# Single-residue changes in a nanobody against a Jeotgalibacillus GerMN domain-containing protein

Target, a GerMN domain-containing protein from Jeotgalibacillus (possibly one domain of it): MSVSPERHWFEVAPQVEEVLGGMFSEYNGVTLDLDPEPTRLILNTSFSQSTQNVEESLSELIYAANQTLINLGDIPEDESYIIVVKGENEEELLRHVFNYDTGY

Starting binder, a nanobody (VHH): QVQLVESGGGVVQAGGSLRLSCAASGSISSAFRLAWYRQAPGNVRRLVAAIFNRSGRTNYEDSVRGRFTISRDNAENTVSLQMNSLKPEDTAIYYCNVDSSPFPSLGGGGSWGQGTQVTVSS

Structure prediction before any mutation:
Amino acid sequence: MSVSPERHWFEVAPQVEEVLGGMFSEYNGVTLDLDPEPTRLILNTSFSQSTQNVEESLSELIYAANQTLINLGDIPEDESYIIVVKGENEEELLRHVFNYDTGY
Amino acid sequence: QVQLVESGGGVVQAGGSLRLSCAASGSISSAFRLAWYRQAPGNVRRLVAAIFNRSGRTNYEDSVRGRFTISRDNAENTVSLQMNSLKPEDTAIYYCNVDSSPFPSLGGGGSWGQGTQVTVSS
Repeated sequence: MSVSPERHWFEVAPQVEEVLGGMFSEYNGVTLDLDPEPTRLILNTSFSQSTQNVEESLSELIYAANQTLINLGDIPEDESYIIVVKGENEEELLRHVFNYDTGY
Repeated sequence: QVQLVESGGGVVQAGGSLRLSCAASGSISSAFRLAWYRQAPGNVRRLVAAIFNRSGRTNYEDSVRGRFTISRDNAENTVSLQMNSLKPEDTAIYYCNVDSSPFPSLGGGGSWGQGTQVTVSS
């Protein structure tokens, strides 16, 4: 049985904001994009492709955001979502799709 | 998979200090993220402190910020948690976690230790 969306995303976004803002000086905010599905959690940052070691920082940012979601347990168990990182000038730098696997 | 063994737990009075240590059976130099979690009776396991291995970026649960410090020693393959100004609310089983994947599954990932009990009495 899937859990209906009850605006869990709006409840977890402030905590993602707190964690990422404390860890990454480049972090500028989160935007939720709920339509169309799957939900996109958009992490706004001042990173750019010229930032030194940017790929490592982007991976760490996505990991920290996702771990915050998992630790809170507020994500519906049967919902796929995407974490998108946008850099300066709103350039998309990286995205990662998180799929719920209903088979296992 | 790396085996992890926690140590350093025990009983301590409020205001006291403990240092937890996590020994890994193999190299942790390629790990992406190292962490300590805790689980109080009747509660889910929750993050206490984490460190990204390469960047050194850290994250702490609000209730422990300023009191706890996570560290790692890649040469000795250890992860440590220095716990100062302990409170009864810090009583829990503490678990070490090492994750080599930058994209953990929704069910969690990486290697976990068996846990070490920390009990803080008033």

The site centered on a helical stretch of the target that included S59, E60, Y63 and A64. The binder's CDR1 and CDR2 lay against this stretch, with CDR2 extending to target M23, F24 and E26. CDR3 also met target Y63 and reached the strand residues Y81 and H96. Residues were numbered sequentially along each chain, not by an antibody scheme.

All structures and binding effects described here were predicted by computation, and none was measured in a laboratory. Each mutant carried one change to the binder and was compared with the running best, initially the starting design.

## 1. S105L

Binder S105, in CDR3, only grazed target I70. With leucine in its place, predicted binding was about the same, and the change was not kept. L105 made equally marginal contact, although neighboring binder L106 picked up target I75. The added hydrophobic surface apparently found little to cover.

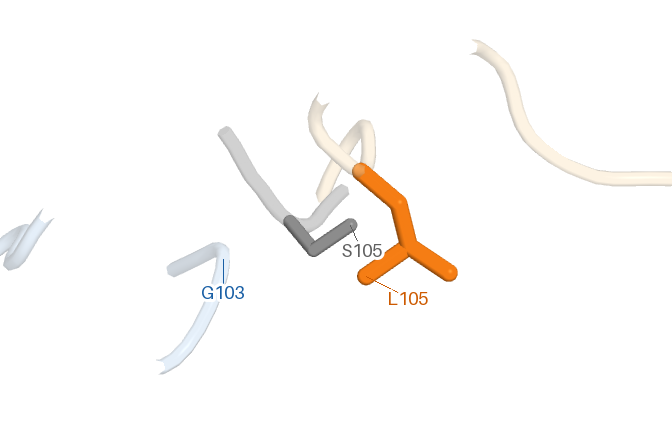
S105L near target G103, with the old side chain in gray, the new one in orange and target residues in blue. Only one of the repeated predictions is pictured each time, with dashes for its possible hydrogen bonds; the discussion ignores those that don't recur across predictions.

## 2. F52G

In CDR2, binder F52 rested against target M23, E60, Y63 and A64. Changing it to glycine made the modelled interaction much weaker, and the mutant was discarded. No reliable pose emerged. Removing the ring probably left this largely nonpolar patch unfilled.

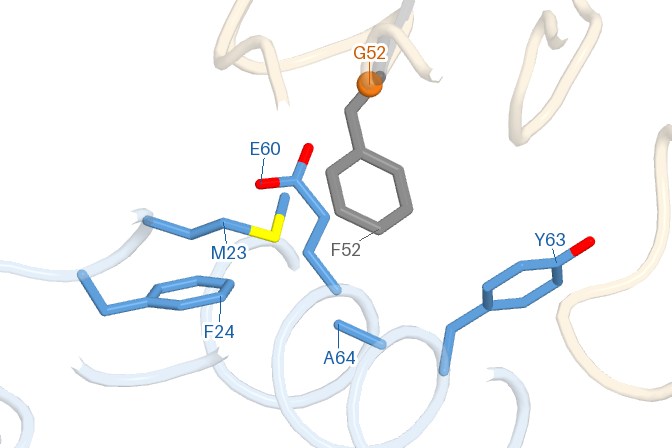
F52G laid onto the earlier design's pose, with target M23, F24, E60, Y63 and A64.

## 3. F52R

Arginine replaced the same binder ring, which contacted target M23, E60, Y63 and A64. Predicted affinity decreased sharply, so F52 stayed. The complex could not be modelled with confidence. Arginine might have paired with target E60, but a flexible, charged chain was presumably a poor substitute for a flat hydrophobic face.

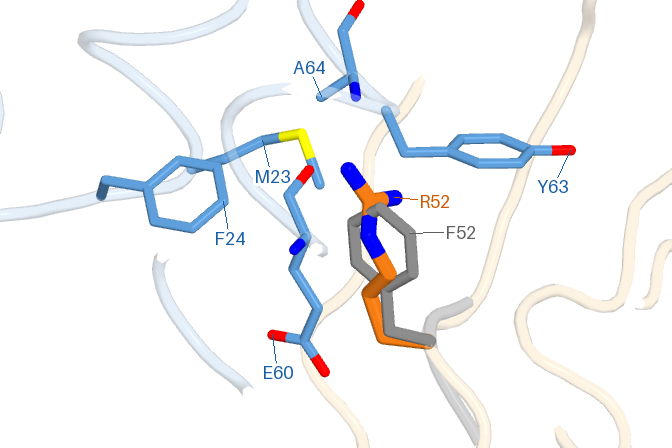
F52R superimposed on the earlier design's pose, with target M23, F24, E60, Y63 and A64.

## 4. L106F

Binder L106, in CDR3, lay against target Y81. Computed binding hardly moved when it became phenylalanine, and leucine was retained. The ring touched target I70 and Y100 instead, while binder R57 lost its hydrogen bond to the target M23 backbone. The mutant seemed to trade contacts without net benefit.

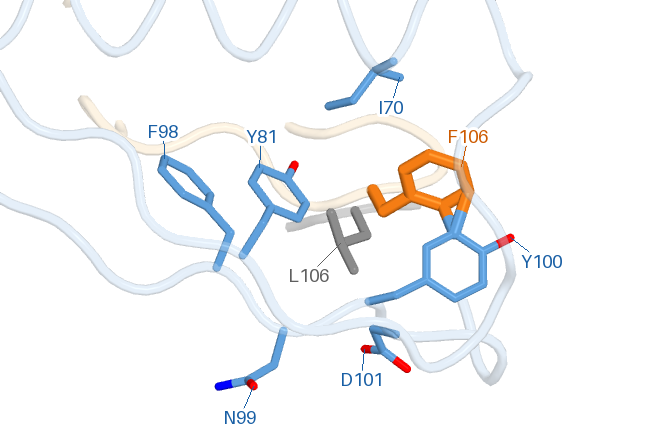
L106F among target I70, Y81, F98, N99, Y100 and D101.

## 5. S55Y

The hydroxyl of binder S55, in CDR2, formed a hydrogen bond with target E60. Predicted binding was weaker with tyrosine, and the change was dropped. Y55 leaned on target E56 and no longer bonded to E60, while binder R57 gained contact with target M23. The new packing probably failed to replace a short hydrogen-bond donor placed beside the carboxylate.

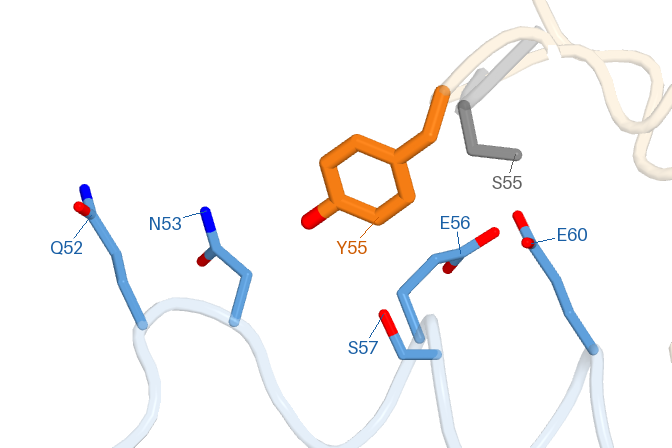
S55Y beside target Q52, N53, E56, S57 and E60.

## 6. D99E

Binder D99, in CDR3, both touched target Y63 and formed a hydrogen bond with it. On lengthening it to glutamate, the modelled interaction got stronger, and this mutant became the running best. E99 still packed against the tyrosine, but the hydrogen bond now came from binder R33. The extra methylene may have let these side chains settle better around the ring, though the contacts alone did not establish why.

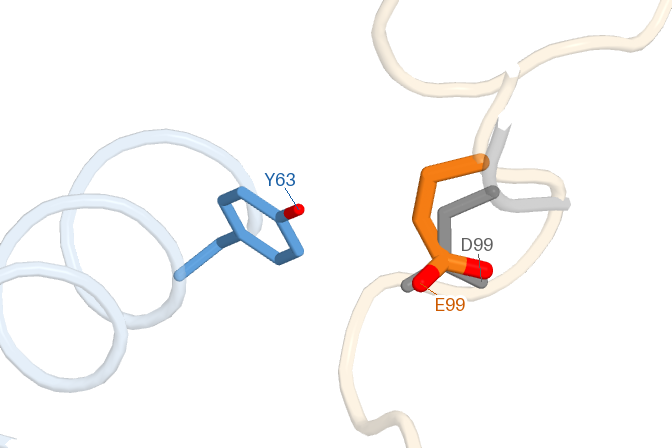
D99E next to target Y63.

## 7. F32S

In CDR1, binder F32 covered target S59, E60 and Y63. Computed binding went down steeply with serine, and the running best stood. S32 held no stable contact, and the pose shifted. Binder framework residues R46 and L47 gained contact with target N71, and L47 also with Q67. However, binder F52 left target M23, and binder R57 lost its salt bridge to target E26 and hydrogen bond to target S57. The F32 ring had probably helped seat the neighboring CDR2.

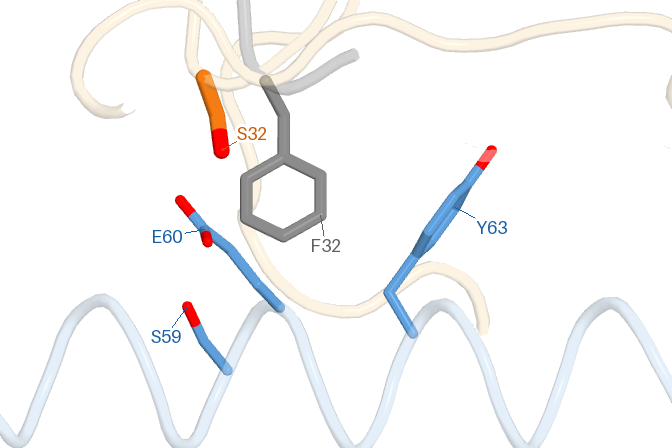
F32S with target S59, E60 and Y63.

## 8. F52H

Histidine took the place of binder F52 against target M23, E60, Y63 and A64. Predicted binding was far weaker, and the change was rejected. The mutant had no dependable pose. A smaller, more polar ring did not suffice, suggesting that size and hydrophobicity mattered beyond aromatic character.

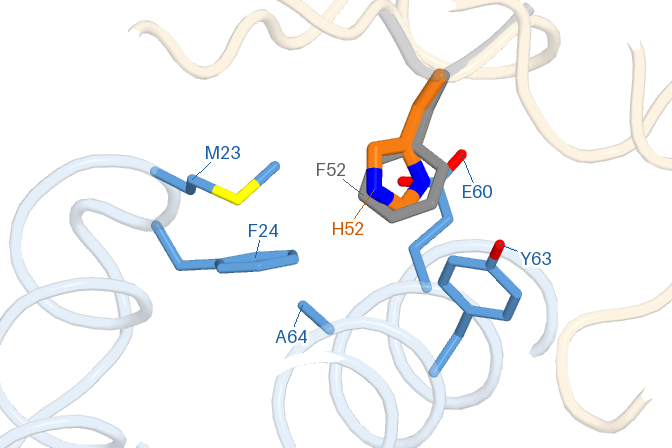
F52H placed on the earlier design's pose, with target M23, F24, E60, Y63 and A64.

## 9. R33Q

Binder R33, in CDR1, lay against target Y63 and was hydrogen-bonded to it. With glutamine, predicted affinity increased, and the change joined D99E in the running best. Q33 kept the packing on Y63 but bonded to target Q67, as did binder framework Y37. Binder R57 gained target M23 and lost its bond to target S57, while binder L106 lost contact with target Y100. The shorter, neutral amide likely suited Q67, since paired amides can both donate and accept hydrogen bonds.

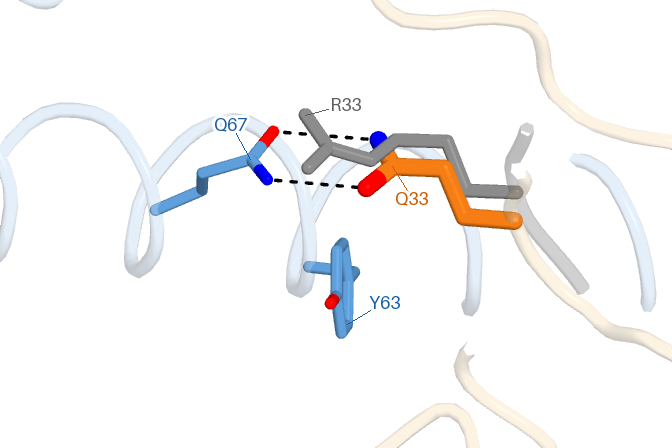
R33Q with target Y63 and Q67.

## 10. F32D

Aspartate was substituted for binder F32, which sat on target S59, E60 and Y63. The modelled interaction got markedly weaker, so phenylalanine remained. D32 had no lasting target contact, binder R54 lost target E56, and binder R57 lost target M23. As with serine, the missing ring was the likely cause, perhaps compounded here by a negative charge near target E60.

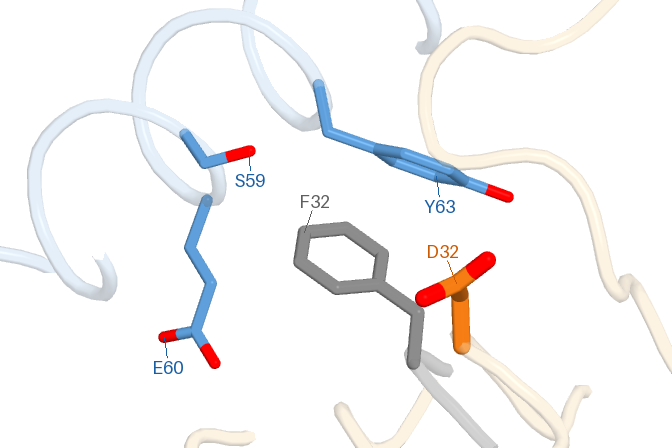
F32D beside target S59, E60 and Y63.

## 11. F52N

Binder F52, packed against target M23, E60, Y63 and A64, was changed to asparagine. Computed binding went down a long way, and the mutant was set aside. Again the pose was uncertain. Like glycine, arginine and histidine, the amide lacked a broad nonpolar face, which probably explained their shared outcome.

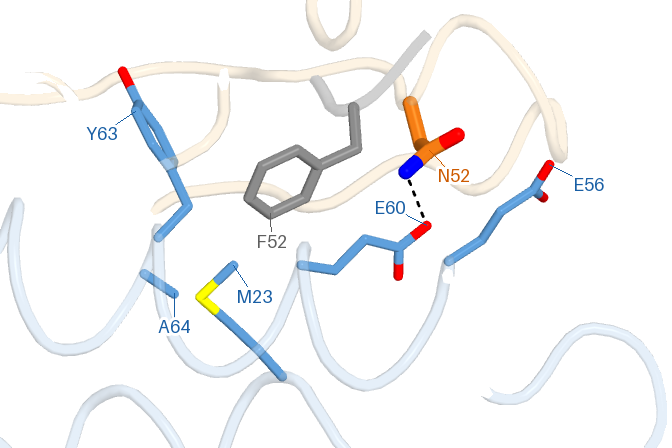
F52N near target M23, E56, E60, Y63 and A64.

## 12. T58I

Binder T58, in CDR2, just brushed target M23. Isoleucine left predicted affinity essentially unchanged and was not adopted. I58 remained at the fringe, apparently too far out to bury its added surface. Elsewhere, binder L47 gained target N71, and binder F103 exchanged target F98 for S59.

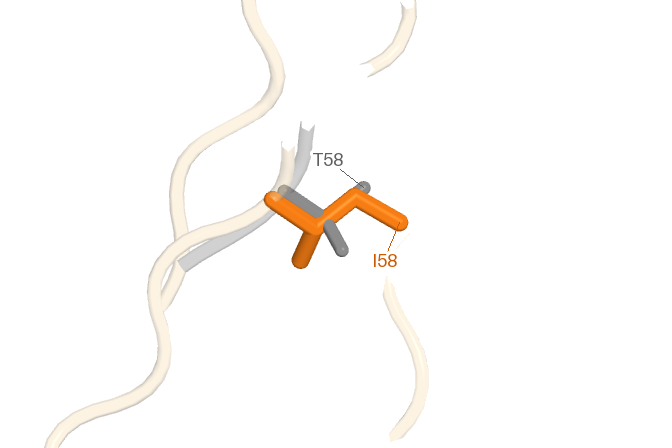
T58I, with no target residue close enough to be drawn.

## 13. T58K

Lysine was placed at binder T58, which had only glancing contact with target M23. The modelled interaction stayed about level, and threonine was kept. K58 scarcely reached M23 either, and binder F103 lost target F98. The indifference to both charge and hydrophobicity suggested a peripheral position.

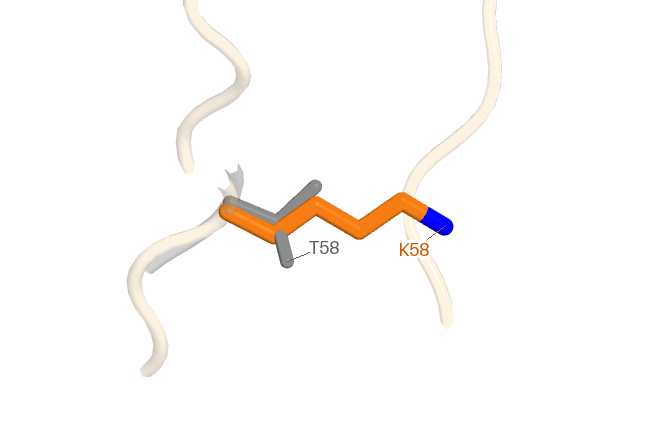
T58K, without any target residue near enough to show.

## 14. S101W

In CDR3, binder S101 made slight contact with target Y63. Predicted binding was similar with tryptophan, and the running best was unchanged. Despite its size, W101 also only skimmed Y63, while binder F103 gained target S59. The indole probably lay mostly outside the interface.

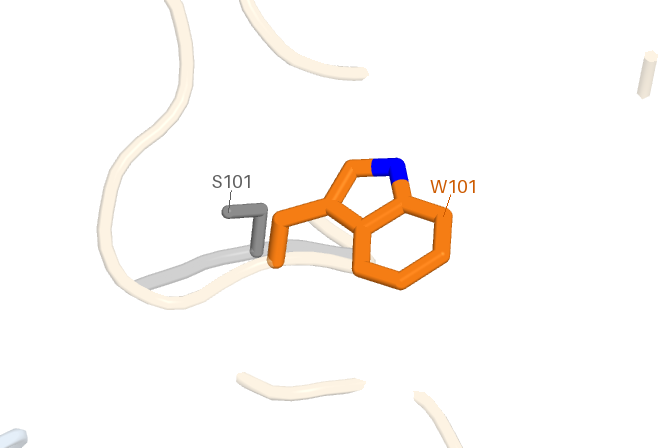
S101W, with no target residue within drawing range.

## 15. F103L

Binder F103, in CDR3, packed against target I62, H96 and F98. Computed binding held roughly steady with leucine, and the change was not carried forward. L103 left those residues and barely reached target Y63. Binder P104 took up contact with target H96 and F98, and binder L47 gained target N71, which may have offset the loss.

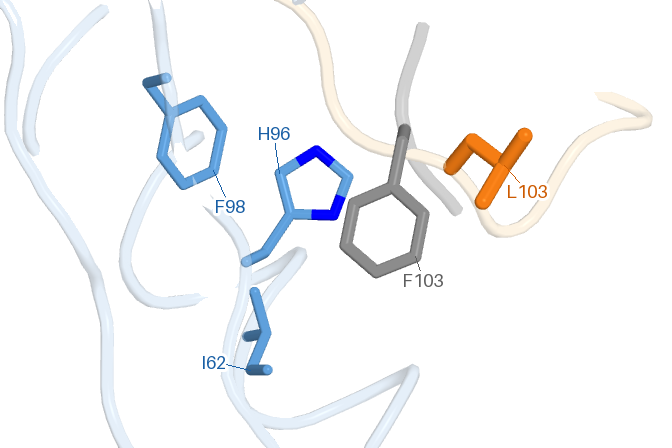
F103L with target I62, H96 and F98.

## 16. L106R

In the running best, binder L106 in CDR3 no longer had a consistent target contact. Predicted affinity increased with arginine, and the mutant became the running best. R106 lay against target I75, F98, N99, Y100, G103 and Y104, and hydrogen-bonded to the backbone of target P76, E79, F98 and N99.

Binder E99 regained its bond to target Y63. Binder P104 formed a backbone hydrogen bond with target H96 and packed on F98, while binder F103 left target I62 and F98. Arginine probably suited this loop-lined pocket because its long stem could pack while its guanidinium donated hydrogen bonds to backbone carbonyls, which neither leucine nor phenylalanine side chains could do.

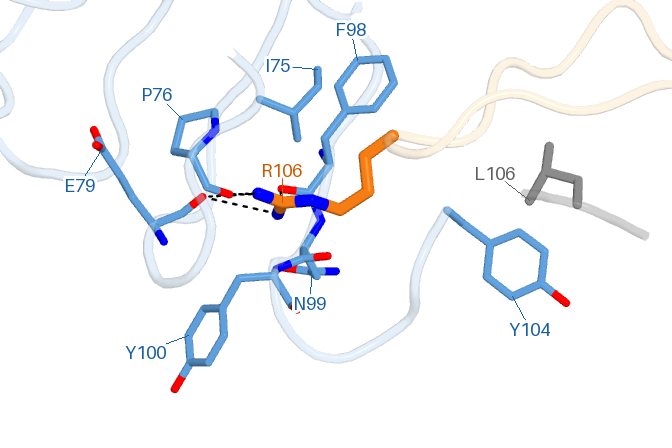
L106R with the old binder laid onto the new pose, showing target I75, P76, E79, F98, N99, Y100 and Y104.

## The resulting design

The overall best combined D99E, R33Q and L106R. Its predicted binding was much stronger than that of the starting design, and its interface was modelled with confidence.

Final binder sequence: QVQLVESGGGVVQAGGSLRLSCAASGSISSAFQLAWYRQAPGNVRRLVAAIFNRSGRTNYEDSVRGRFTISRDNAENTVSLQMNSLKPEDTAIYYCNVESSPFPSRGGGGSWGQGTQVTVSS

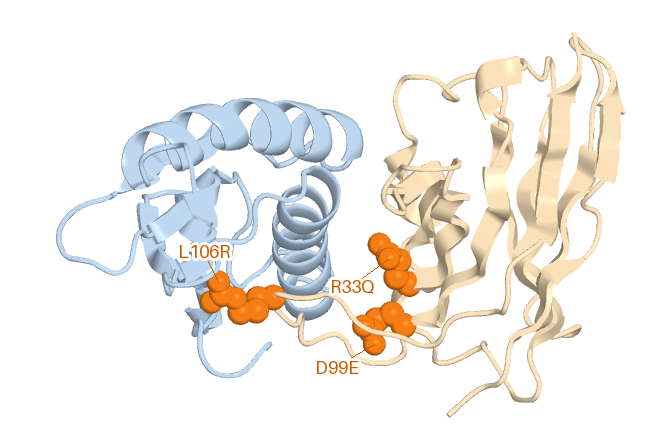
The whole final complex, with the target in pale blue, the binder in pale orange and side chains that differ from the start as orange spheres.

## What the predictions favored

The predictions favored large hydrophobic rings at binder positions 32 and 52, covering the helical face around target E60 and Y63. Every replacement tried was smaller or more polar and greatly weakened predicted binding, making such changes the clearest ones to avoid. Serine was preferred to bulky tyrosine at binder position 55, where it bonded to target E60. Binder R57 formed salt bridges with target E26 and E60, but was never varied.

Computed binding benefited from well-placed polar groups on the binder: glutamine at 33 for target Q67, glutamate at 99 beside target Y63, and arginine at 106 for the backbone of the target's loop-lined pocket. Binder position 103 tolerated leucine, and extra bulk at the marginal positions 58, 101 and 105 brought no clear gain. Overall, the predictions favored preserving the aromatic core and matching hydrogen-bond partners around it.